# A nanobody against a Brassica RING-type E3 ubiquitin transferase

The surface covered by the nanobody was made largely of loops, bordered by short stretches of helix and strand, and it mixed aliphatic side chains with polar and acidic ones. It belonged to a RING-type E3 ubiquitin transferase from Brassica, possibly a single domain of the protein. All structures here, and all verdicts on binding, came from computation rather than experiment.

Target sequence: MYRFFFQVPDYLCCNITLEIFRDPVISPSGVTCERAAILEHINKVGKFDPITREKLDPSKLVPNLAIKEAVAAYLERHVWAYKVGS

Starting nanobody: QVQLVESGGGLVQAGDSLRLACAASGINLSGYIVGWFRQAPGKEREYIARINVGFGYTYYADSVKGRYTISRDNAKNTAYLQMNSLKPEDTANYYCAARSISRQAGGEDDYDYWGQGTQVTVSS

A model of the two together, with the target as the first chain:
């Protein structure tokens, strides 16, 4: 588990969970959130965007591959530096 | 006019606890992420904790994890930072800041509103 050895930049974290993105998705409103957080919100309160409160069709969530790749690159660089130093 | 006002700072002994408050007016914090920062003399400002006020999720920097707890009271439009087991190294000016959940941060300092700060001094 590659955790917390470096403080993760805020722009790589979900505004809902405040954790590093694992599966970032873009809603039709253009806001990127963690997929699991959106799905949990829909399950509890209905098919509405947790940020904008607008109706949300979960089939229209699109992966944010740019953020996912940025997270992967960030983690690889920091994990590499950590492993070399040990 | 949006204002964030920190309170609860002061002089305490090592091992003591303090509770800081960040009271907001002009915005409803439930639509915001509140971040706590601190800056010791001669040092860069440190991002130490944050809370999604509406959803209650929190995040802590390693330097304070396990000793600090962030919370909120939505009825009072206030976020709190409980600081336990204080050390002289925790001496700093503490700031709260708020950023809308509807936008992504451009960096750790990218917050819409900032408080004036409250001084915490921990004597050995």
């Amino acid at each position: 588990m590659y955790r917390f050895f470096f403080q993760v930049p805020d722009y790589l974290c979900c505004n809902i969970t405040l954790e590093i993105f694992r599966d970032p998705v873009i809603s039709p409103s253009g806001v990127t959130c963690e997929r699991a957080a959106i799905l949990e919100h829909i399950n509890k309160v209905g098919k509405f965007d947790p940020i904008t409160r607008e109706k949300l069709d979960p089939s229209k969530l699109v992966p944010n591959l740019a953020i996912k790749e940025a997270v992967a690159a960030y983690l690889e660089r920091h994990v590499w530096a950590y492993k070399v130093g040990s | 006019q949006v204002q964030l006002v920190e309170s609860g700072g002061g002089l305490v002994q090592a091992g003591d606890s303090l509770r800081l408050a960040c009271a907001a007016s002009g915005i409803n914090l439930s639509g915001y992420i509140v971040g706590w920062f601190r800056q010791a003399p001669g040092k860069e400002r440190e991002y130490i904790a944050r809370i999604n006020v509406g959803f209650g999720y929190t995040y802590y920097a390693d330097s304070v994890k396990g000793r600090y707890t962030i919370s909120r009271d939505n009825a009072k439009n206030t976020a709190y930072l409980q600081m336990n087991s204080l050390k002289p190294e925790d001496t700093a000016n503490y700031y709260c800041a708020a950023r809308s959940i509807s936008r992504q941060a451009g960096g750790e300092d990218d917050y819409d509103y900032w408080g004036q700060g409250t001084q915490v001094t921990v004597s050995s």

Residues are numbered sequentially along each chain, not by an antibody convention. In the starting model, the binder's Arg50 and Arg99 formed salt bridges with target Asp10, while its CDR loops gathered around target Asn15, Ile16 and Leu18. Each mutant was made from, and compared with, the best design up to that point, called the parent sequence.

## 1. N52G

If N52G were made, the model indicated, binding would be severely compromised. In CDR2, the binder's Asn52 had hydrogen-bonded to the backbone of target Asn15 and Ile16 and rested against Leu18. The glycine mutant could not be placed reliably on the target. Glycine has no amide side chain and makes a loop more flexible, so it probably cost both an anchor and some local order.

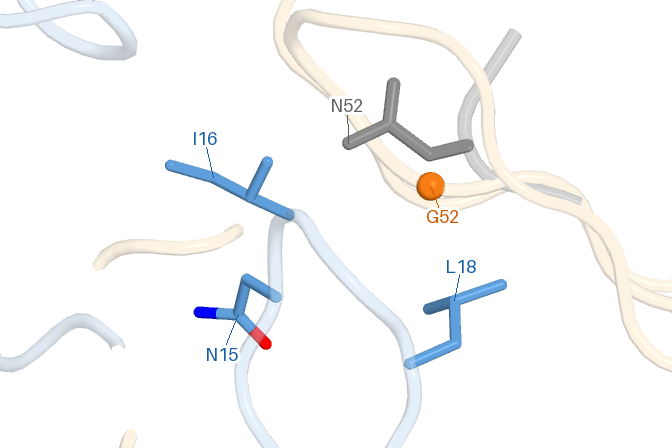
N52G beside target Asn15, Ile16 and Leu18, with the old side chain in gray, the new in orange and target residues in blue. Each close-up shows one of several predicted models, with close polar atoms joined by dashes; a bond that most other predictions lack is treated as absent in the text.

## 2. F55K + I101M + R103T

F55K + I101M + R103T, when placed in the parent sequence, shifted predicted binding sharply downward. Phe55 in CDR2 had lain against target Ile16 and Pro50, whereas lysine only grazed Ile16 and His41. In CDR3, Met101 and Thr103 kept their backbone hydrogen bonds to target Asn15, but position 101 lost its contact with target Ile51. Poorer nonpolar packing was a likely cause, although no single replacement could be blamed.

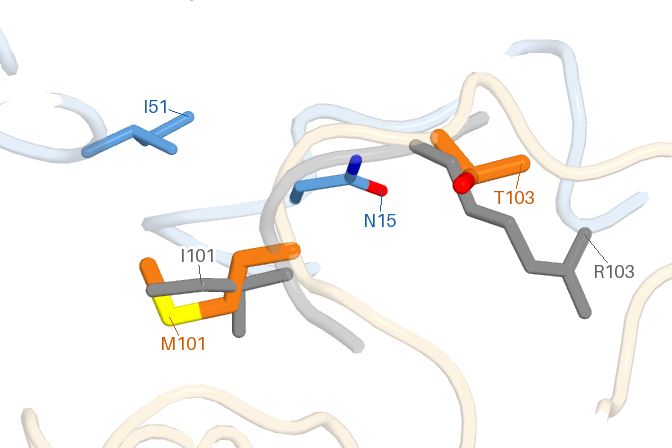
I101M and R103T with target Asn15 and Ile51.

## 3. I33Y + I51S + Q104N

As for I33Y + I51S + Q104N, the binder was predicted to bind far worse, and its position on the target became uncertain. Ile33 in CDR1 had fitted against target Asn15 and Leu18, while the binder's Ile51 and Gln104 made only glancing contacts. Tyrosine may have crowded the first site, or serine may have weakened the support beneath CDR2; the effects were not separable.

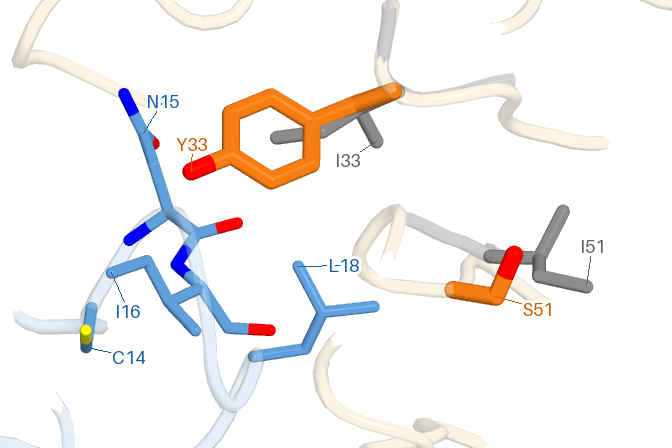
I33Y and I51S, with the mutant laid onto the earlier pose, near target Asn15, Ile16 and Leu18.

## 4. F55V + Y111E

Per the model, binding after F55V + Y111E fell steeply, and no dependable binding mode emerged. Valine has less reach than the binder's Phe55, which had spanned target Ile16 and Pro50. Glutamate also put a negative charge where Tyr111 of CDR3 had skirted target Asp10. Lost packing and repulsion were both plausible.

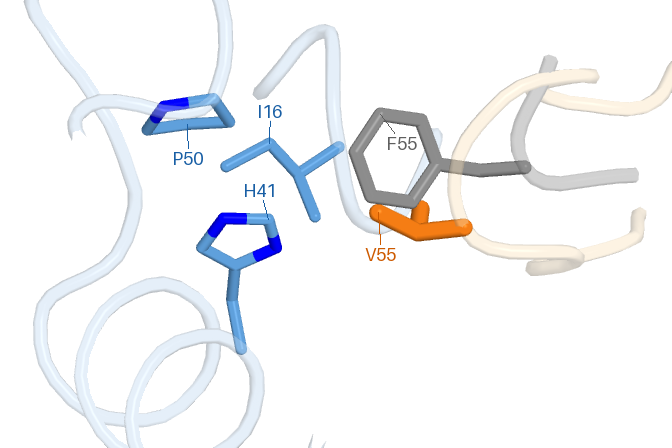
F55V with target Ile16, His41 and Pro50.

## 5. A105N

With A105N, the modelled binder held the target less firmly. Ala105 in CDR3 had sat against target Asp10, but asparagine only brushed Asp10 and Tyr11. The larger, polar side chain gained no hydrogen bond, suggesting that a methyl group suited this close approach better.

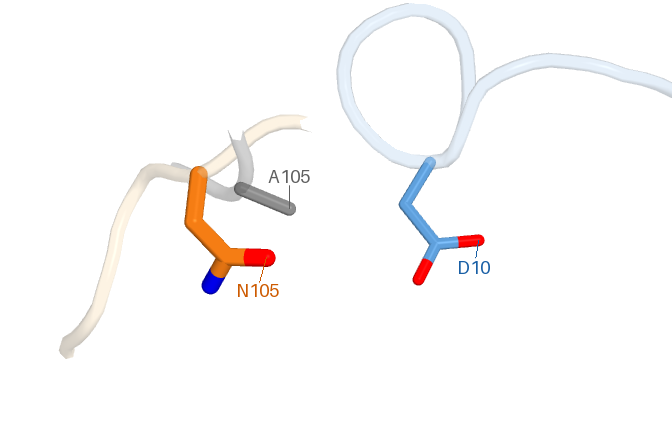
A105N next to target Asp10.

## 6. I51L + N52G + A105I

If I51L + N52G + A105I were made, binding would probably be greatly compromised; the model found no trustworthy arrangement of the pair. The binder again gave up the Asn52 hydrogen bonds to the target backbone, and Ala105, beside target Asp10, was enlarged. Since N52G alone had done comparable harm, little could be learned about the other replacements.

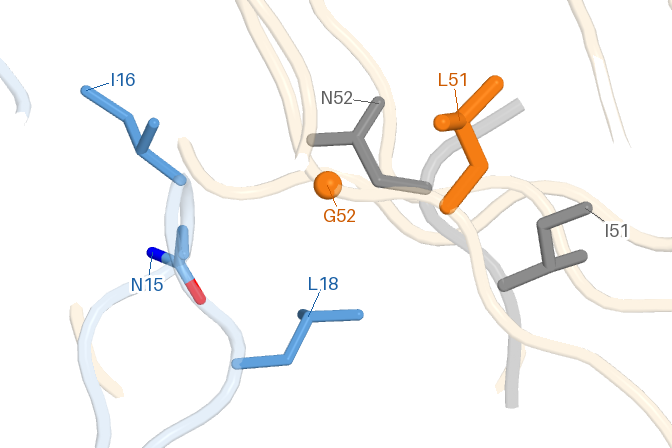
N52G and I51L near target Asn15, Ile16 and Leu18.

## 7. G106R + G107P

G106R + G107P, when placed in the parent sequence, shifted predicted binding favorably, and this mutant became the new parent. Both CDR3 glycines had been marginal to the interface. Arg106 remained so, but Pro107 settled against target Tyr11. Elsewhere, the binder's Ala105 gained contact with Tyr11, Gln104 with Thr32, and framework Tyr47 with Gln7. Proline pairs well with aromatic rings and restricts the backbone, so it may have steadied the loop, though it was not tested alone.

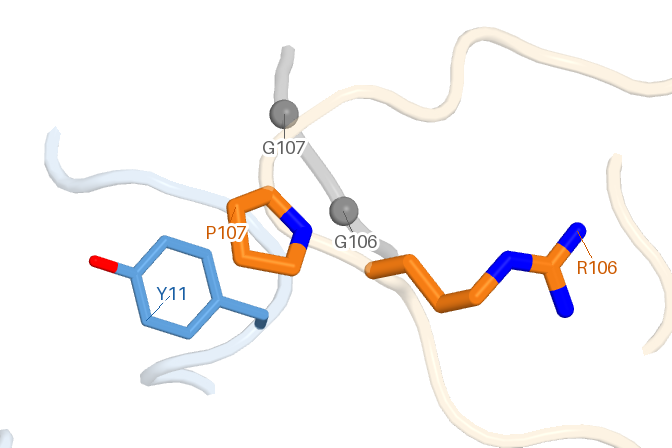
G107P and G106R beside target Tyr11, with the old binder laid onto the new pose.

## 8. R50F + Y59E

As for R50F + Y59E, the binder was expected to bind much worse, with no credible placement on the target. Arg50 in CDR2 had paired with target Asp10, hydrogen-bonded to the backbone of Leu18 and leaned on that residue. Phenylalanine could supply neither polar interaction. Glutamate at the binder's peripheral position 59 may have added repulsion from target Glu19.

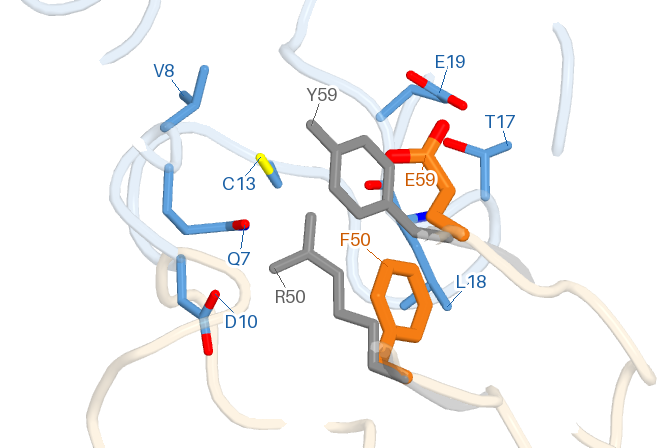
R50F and Y59E, with the mutant laid onto the earlier pose, near target Gln7, Asp10, Leu18 and Glu19.

## 9. Y59H + R106G + Y111F

Per the model, binding after Y59H + R106G + Y111F moved neither up nor down appreciably, and the parent sequence was kept. All three binder positions touched the target only lightly, before and after, although Gln104 lost its packing against target Thr32. That Arg106 could revert without evident cost hinted that Pro107 had supplied most of the earlier gain.

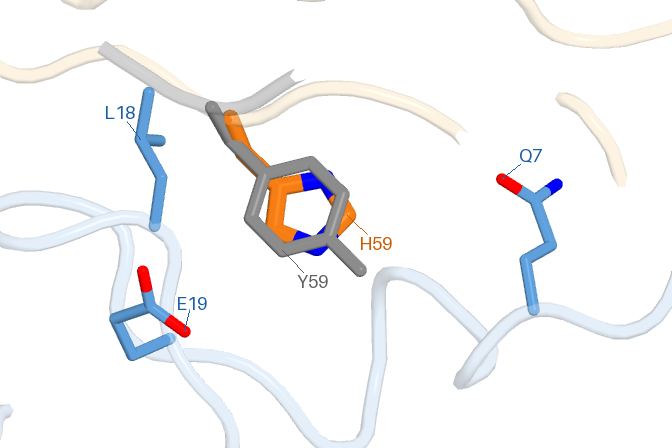
Y59H with target Gln7, Leu18 and Glu19.

## 10. I33L + Y59P + Y111R

With I33L + Y59P + Y111R, the binder was predicted to hold the target far less firmly, and the complex was poorly defined. Of the three binder residues, only Ile33 had been in close contact, with target Asn15 and Leu18. Leucine branches differently and may have fitted less well, while proline could have distorted the backbone at the end of CDR2. Any attraction between Arg111 and target Asp10 failed to compensate.

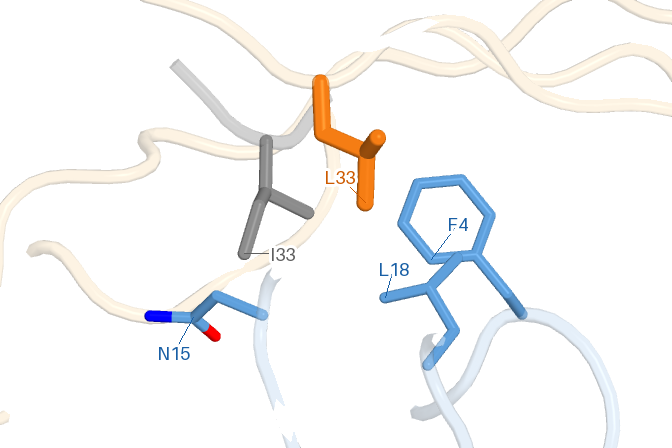
I33L with target Phe4, Asn15 and Leu18.

## 11. R50N + F55W + R106T

If R50N + F55W + R106T were made, binding would be expected to suffer badly; the mutant could not be positioned with any assurance. Asparagine, short and neutral, could not reproduce the salt bridge from binder Arg50 to target Asp10. Tryptophan also enlarged the ring facing target Ile16 and Pro50. Either seemed a likelier cause than the loss of the binder's peripheral Arg106.

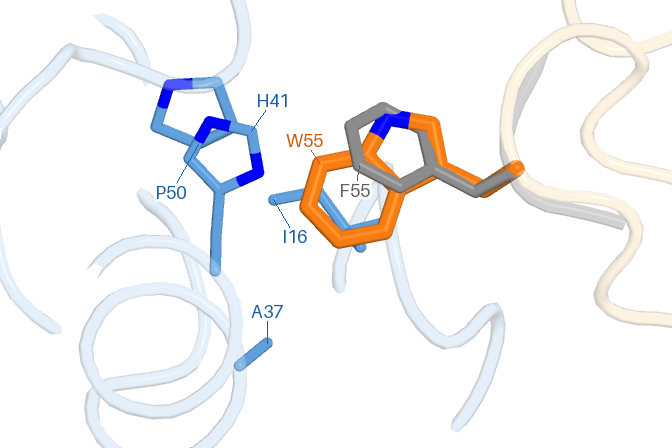
F55W, with the mutant laid onto the earlier pose, near target Ile16, His41 and Pro50.

## 12. R103Y + P107S + E108R

R103Y + P107S + E108R, when placed in the parent sequence, shifted computed binding strongly in the unfavorable direction. In CDR3, Tyr103 preserved the backbone hydrogen bond to target Asn15, and Arg108 added a hydrogen bond to Gln7. Ser107, however, scarcely reached target Tyr11, while the binder's Gln104 lost its hold on Thr32 and Tyr47 its packing against Gln7. This largely undid the contacts that had arrived with Pro107, consistent with proline organizing the loop.

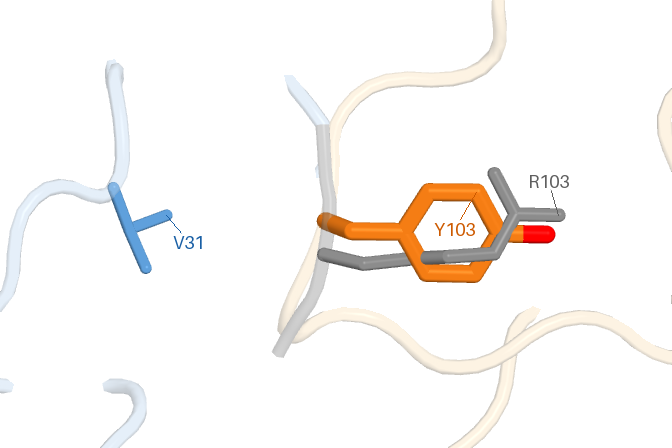
R103Y beside target Val31.

## 13. Q104N

As for Q104N, the binder ended up binding better in the prediction, and the replacement was carried forward. The binder's Gln104 had lain against target Thr32 and hydrogen-bonded to its backbone. Asparagine gave up the packing but bonded to the backbone of both Gly30 and Thr32, so the shorter amide apparently matched this strand more closely. Its presence in mutant 3 had not revealed that benefit, amid other replacements and in an earlier parent.

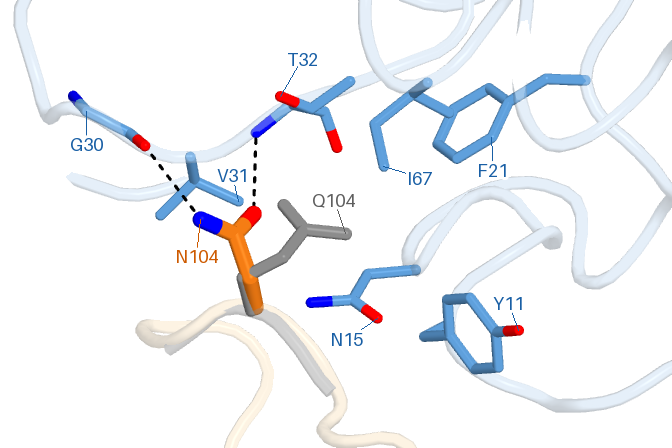
Q104N among target residues including Asn15, Gly30, Val31 and Thr32.

## 14. I51K + Y59H + N104G

Per the model, binding after I51K + Y59H + N104G dropped a long way. Glycine at binder position 104 abandoned the hydrogen bonds to target Gly30 and Thr32. Lys51, like the isoleucine before it, hardly met target Leu18, but its charge may have disturbed the nanobody's own packing. His59 loosened a contact that Tyr59 now made with target Glu19, though its tolerance in mutant 9 made it the least likely cause.

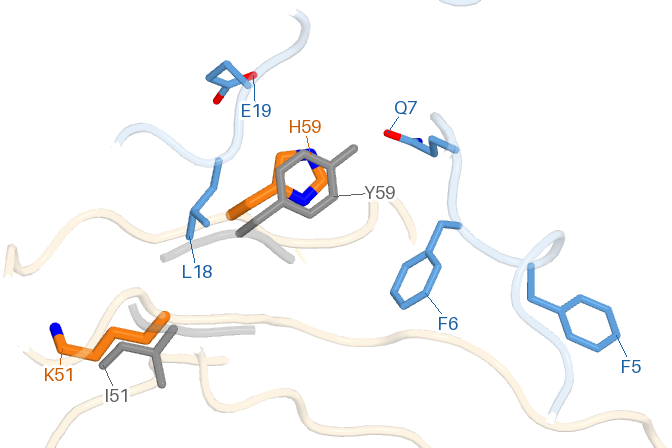
Y59H and I51K near target Gln7, Leu18 and Glu19.

## 15. Y59H + I101Q + S102A

With Y59H + I101Q + S102A, the modelled binder held the target more firmly, and this mutant became the parent sequence. Gln101 kept the backbone hydrogen bond to target Asn15 and the contact with target Ile51, but no longer nestled against Asn15. Ala102 stayed at the fringe of target Val31 and Ile51, and His59 only skimmed Leu18 and Glu19. The binder's Asn52 even lost its interactions with target Ile16 and Leu18. The contacts therefore did not explain the gain, and no one replacement could be credited.

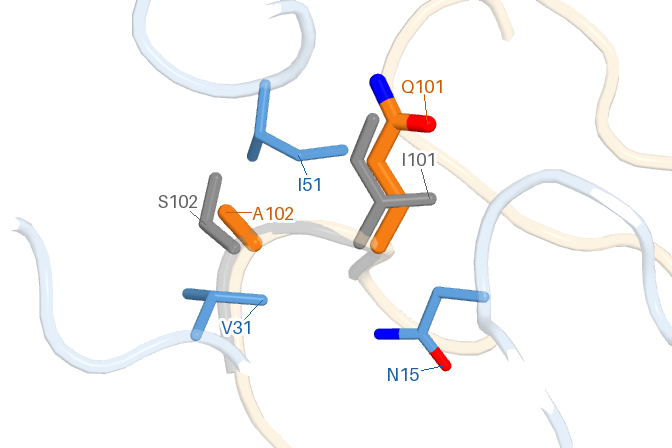
I101Q and S102A with target Asn15, Val31 and Ile51.

## 16. I33L + F55W

If I33L + F55W were made, predicted binding would be heavily compromised. Yet the binder's Leu33 still met target Asn15 and Leu18, and Trp55 reached His41 as well as Ile16 and Pro50. Binder Asn52 and Asn104 also gained contact with target Leu18 and Val31, respectively. The contacts gave no reason for the decline, though a subtler mismatch of shape was possible.

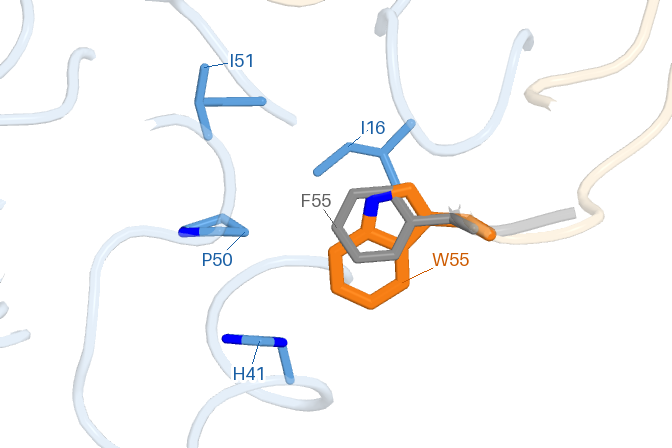
F55W with target Ile16, His41, Pro50 and Ile51.

## 17. Y57L

Y57L, when placed in the parent sequence, lowered predicted binding by a wide margin. Tyr57 in CDR2 had covered target Ile16 and Thr17 and hydrogen-bonded to Glu40. Leucine retained only the Ile16 contact, and renewed packing of binder Asn52 against target Leu18 did not make up the difference. The site appeared to need tyrosine's broad ring, its hydroxyl, or both.

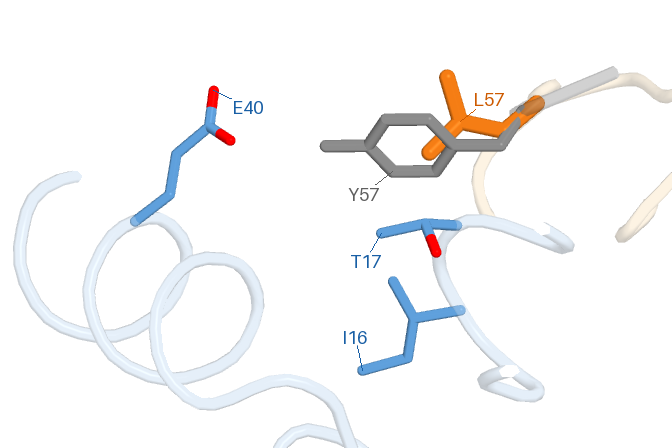
Y57L with target Ile16, Thr17 and Glu40.

## 18. Y57L + R103Y

As for Y57L + R103Y, the binder was computed to bind far worse, and its orientation was left unresolved. Losing the reach of binder Tyr57 to target Thr17 and Glu40 had already been costly alone. Replacing Arg103, whose backbone bonded to target Asn15, brought no rescue and may have unsettled CDR3 further.

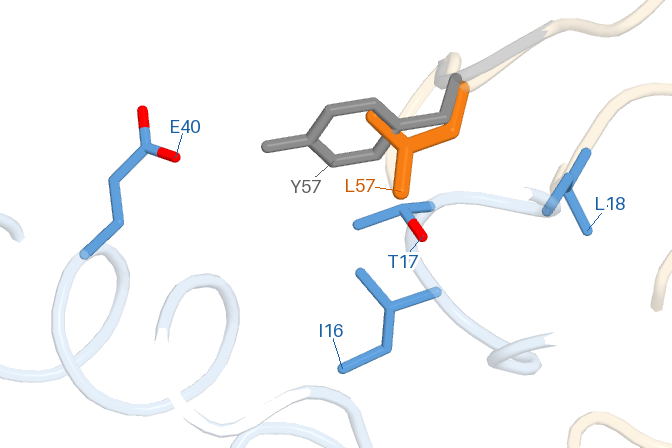
Y57L, with the mutant laid onto the earlier pose, near target Ile16, Thr17, Leu18 and Glu40.

## What the target asked of a binder

The best design overall was mutant 15, carrying Y59H + I101Q + S102A + Q104N + G106R + G107P. It was predicted to bind far better than the starting nanobody, and its interface was modelled with confidence.

Final sequence: QVQLVESGGGLVQAGDSLRLACAASGINLSGYIVGWFRQAPGKEREYIARINVGFGYTHYADSVKGRYTISRDNAKNTAYLQMNSLKPEDTANYYCAARSQARNARPEDDYDYWGQGTQVTVSS

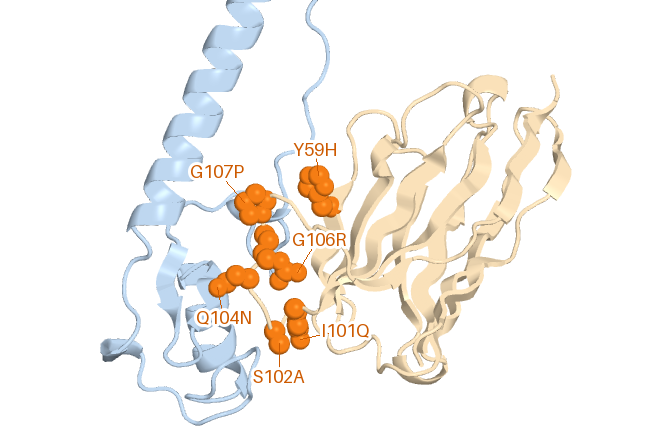
The whole final complex, with the target in pale blue, the binder in pale orange and side chains that differ from the start as orange spheres.

The predictions favored keeping the binder's Arg50 and Arg99 opposite target Asp10, although Arg99 was never varied. Target Asn15 was a polar hub, engaged by binder Asn52, Arg99 and the backbone at positions 101 and 103. Around it, the preferred binder residues were Ile33 against Asn15 and Leu18, Phe55 against Ile16 and Pro50, and Tyr57 across Ile16 and Thr17 to Glu40. In CDR3, the models favored a short amide at 104 for the backbone of target Gly30 and Thr32, a small residue at 105, and proline at 107 against target Tyr11. Binder positions 59, 106 and 111 accepted some variation.

The predictions argued against glycine at binder position 52, leucine at 57 and added bulk at 105. Mutants that removed Arg50, Asn104 or Pro107, or altered Ile33, Ile51 or Phe55 of the binder, also fared poorly, though always with other replacements present. Further negative charge near target Asp10 looked unpromising, since the binder's Asp110 already lay close to it. Overall, the models favored side chains of well-matched length and shape over simply adding contacts.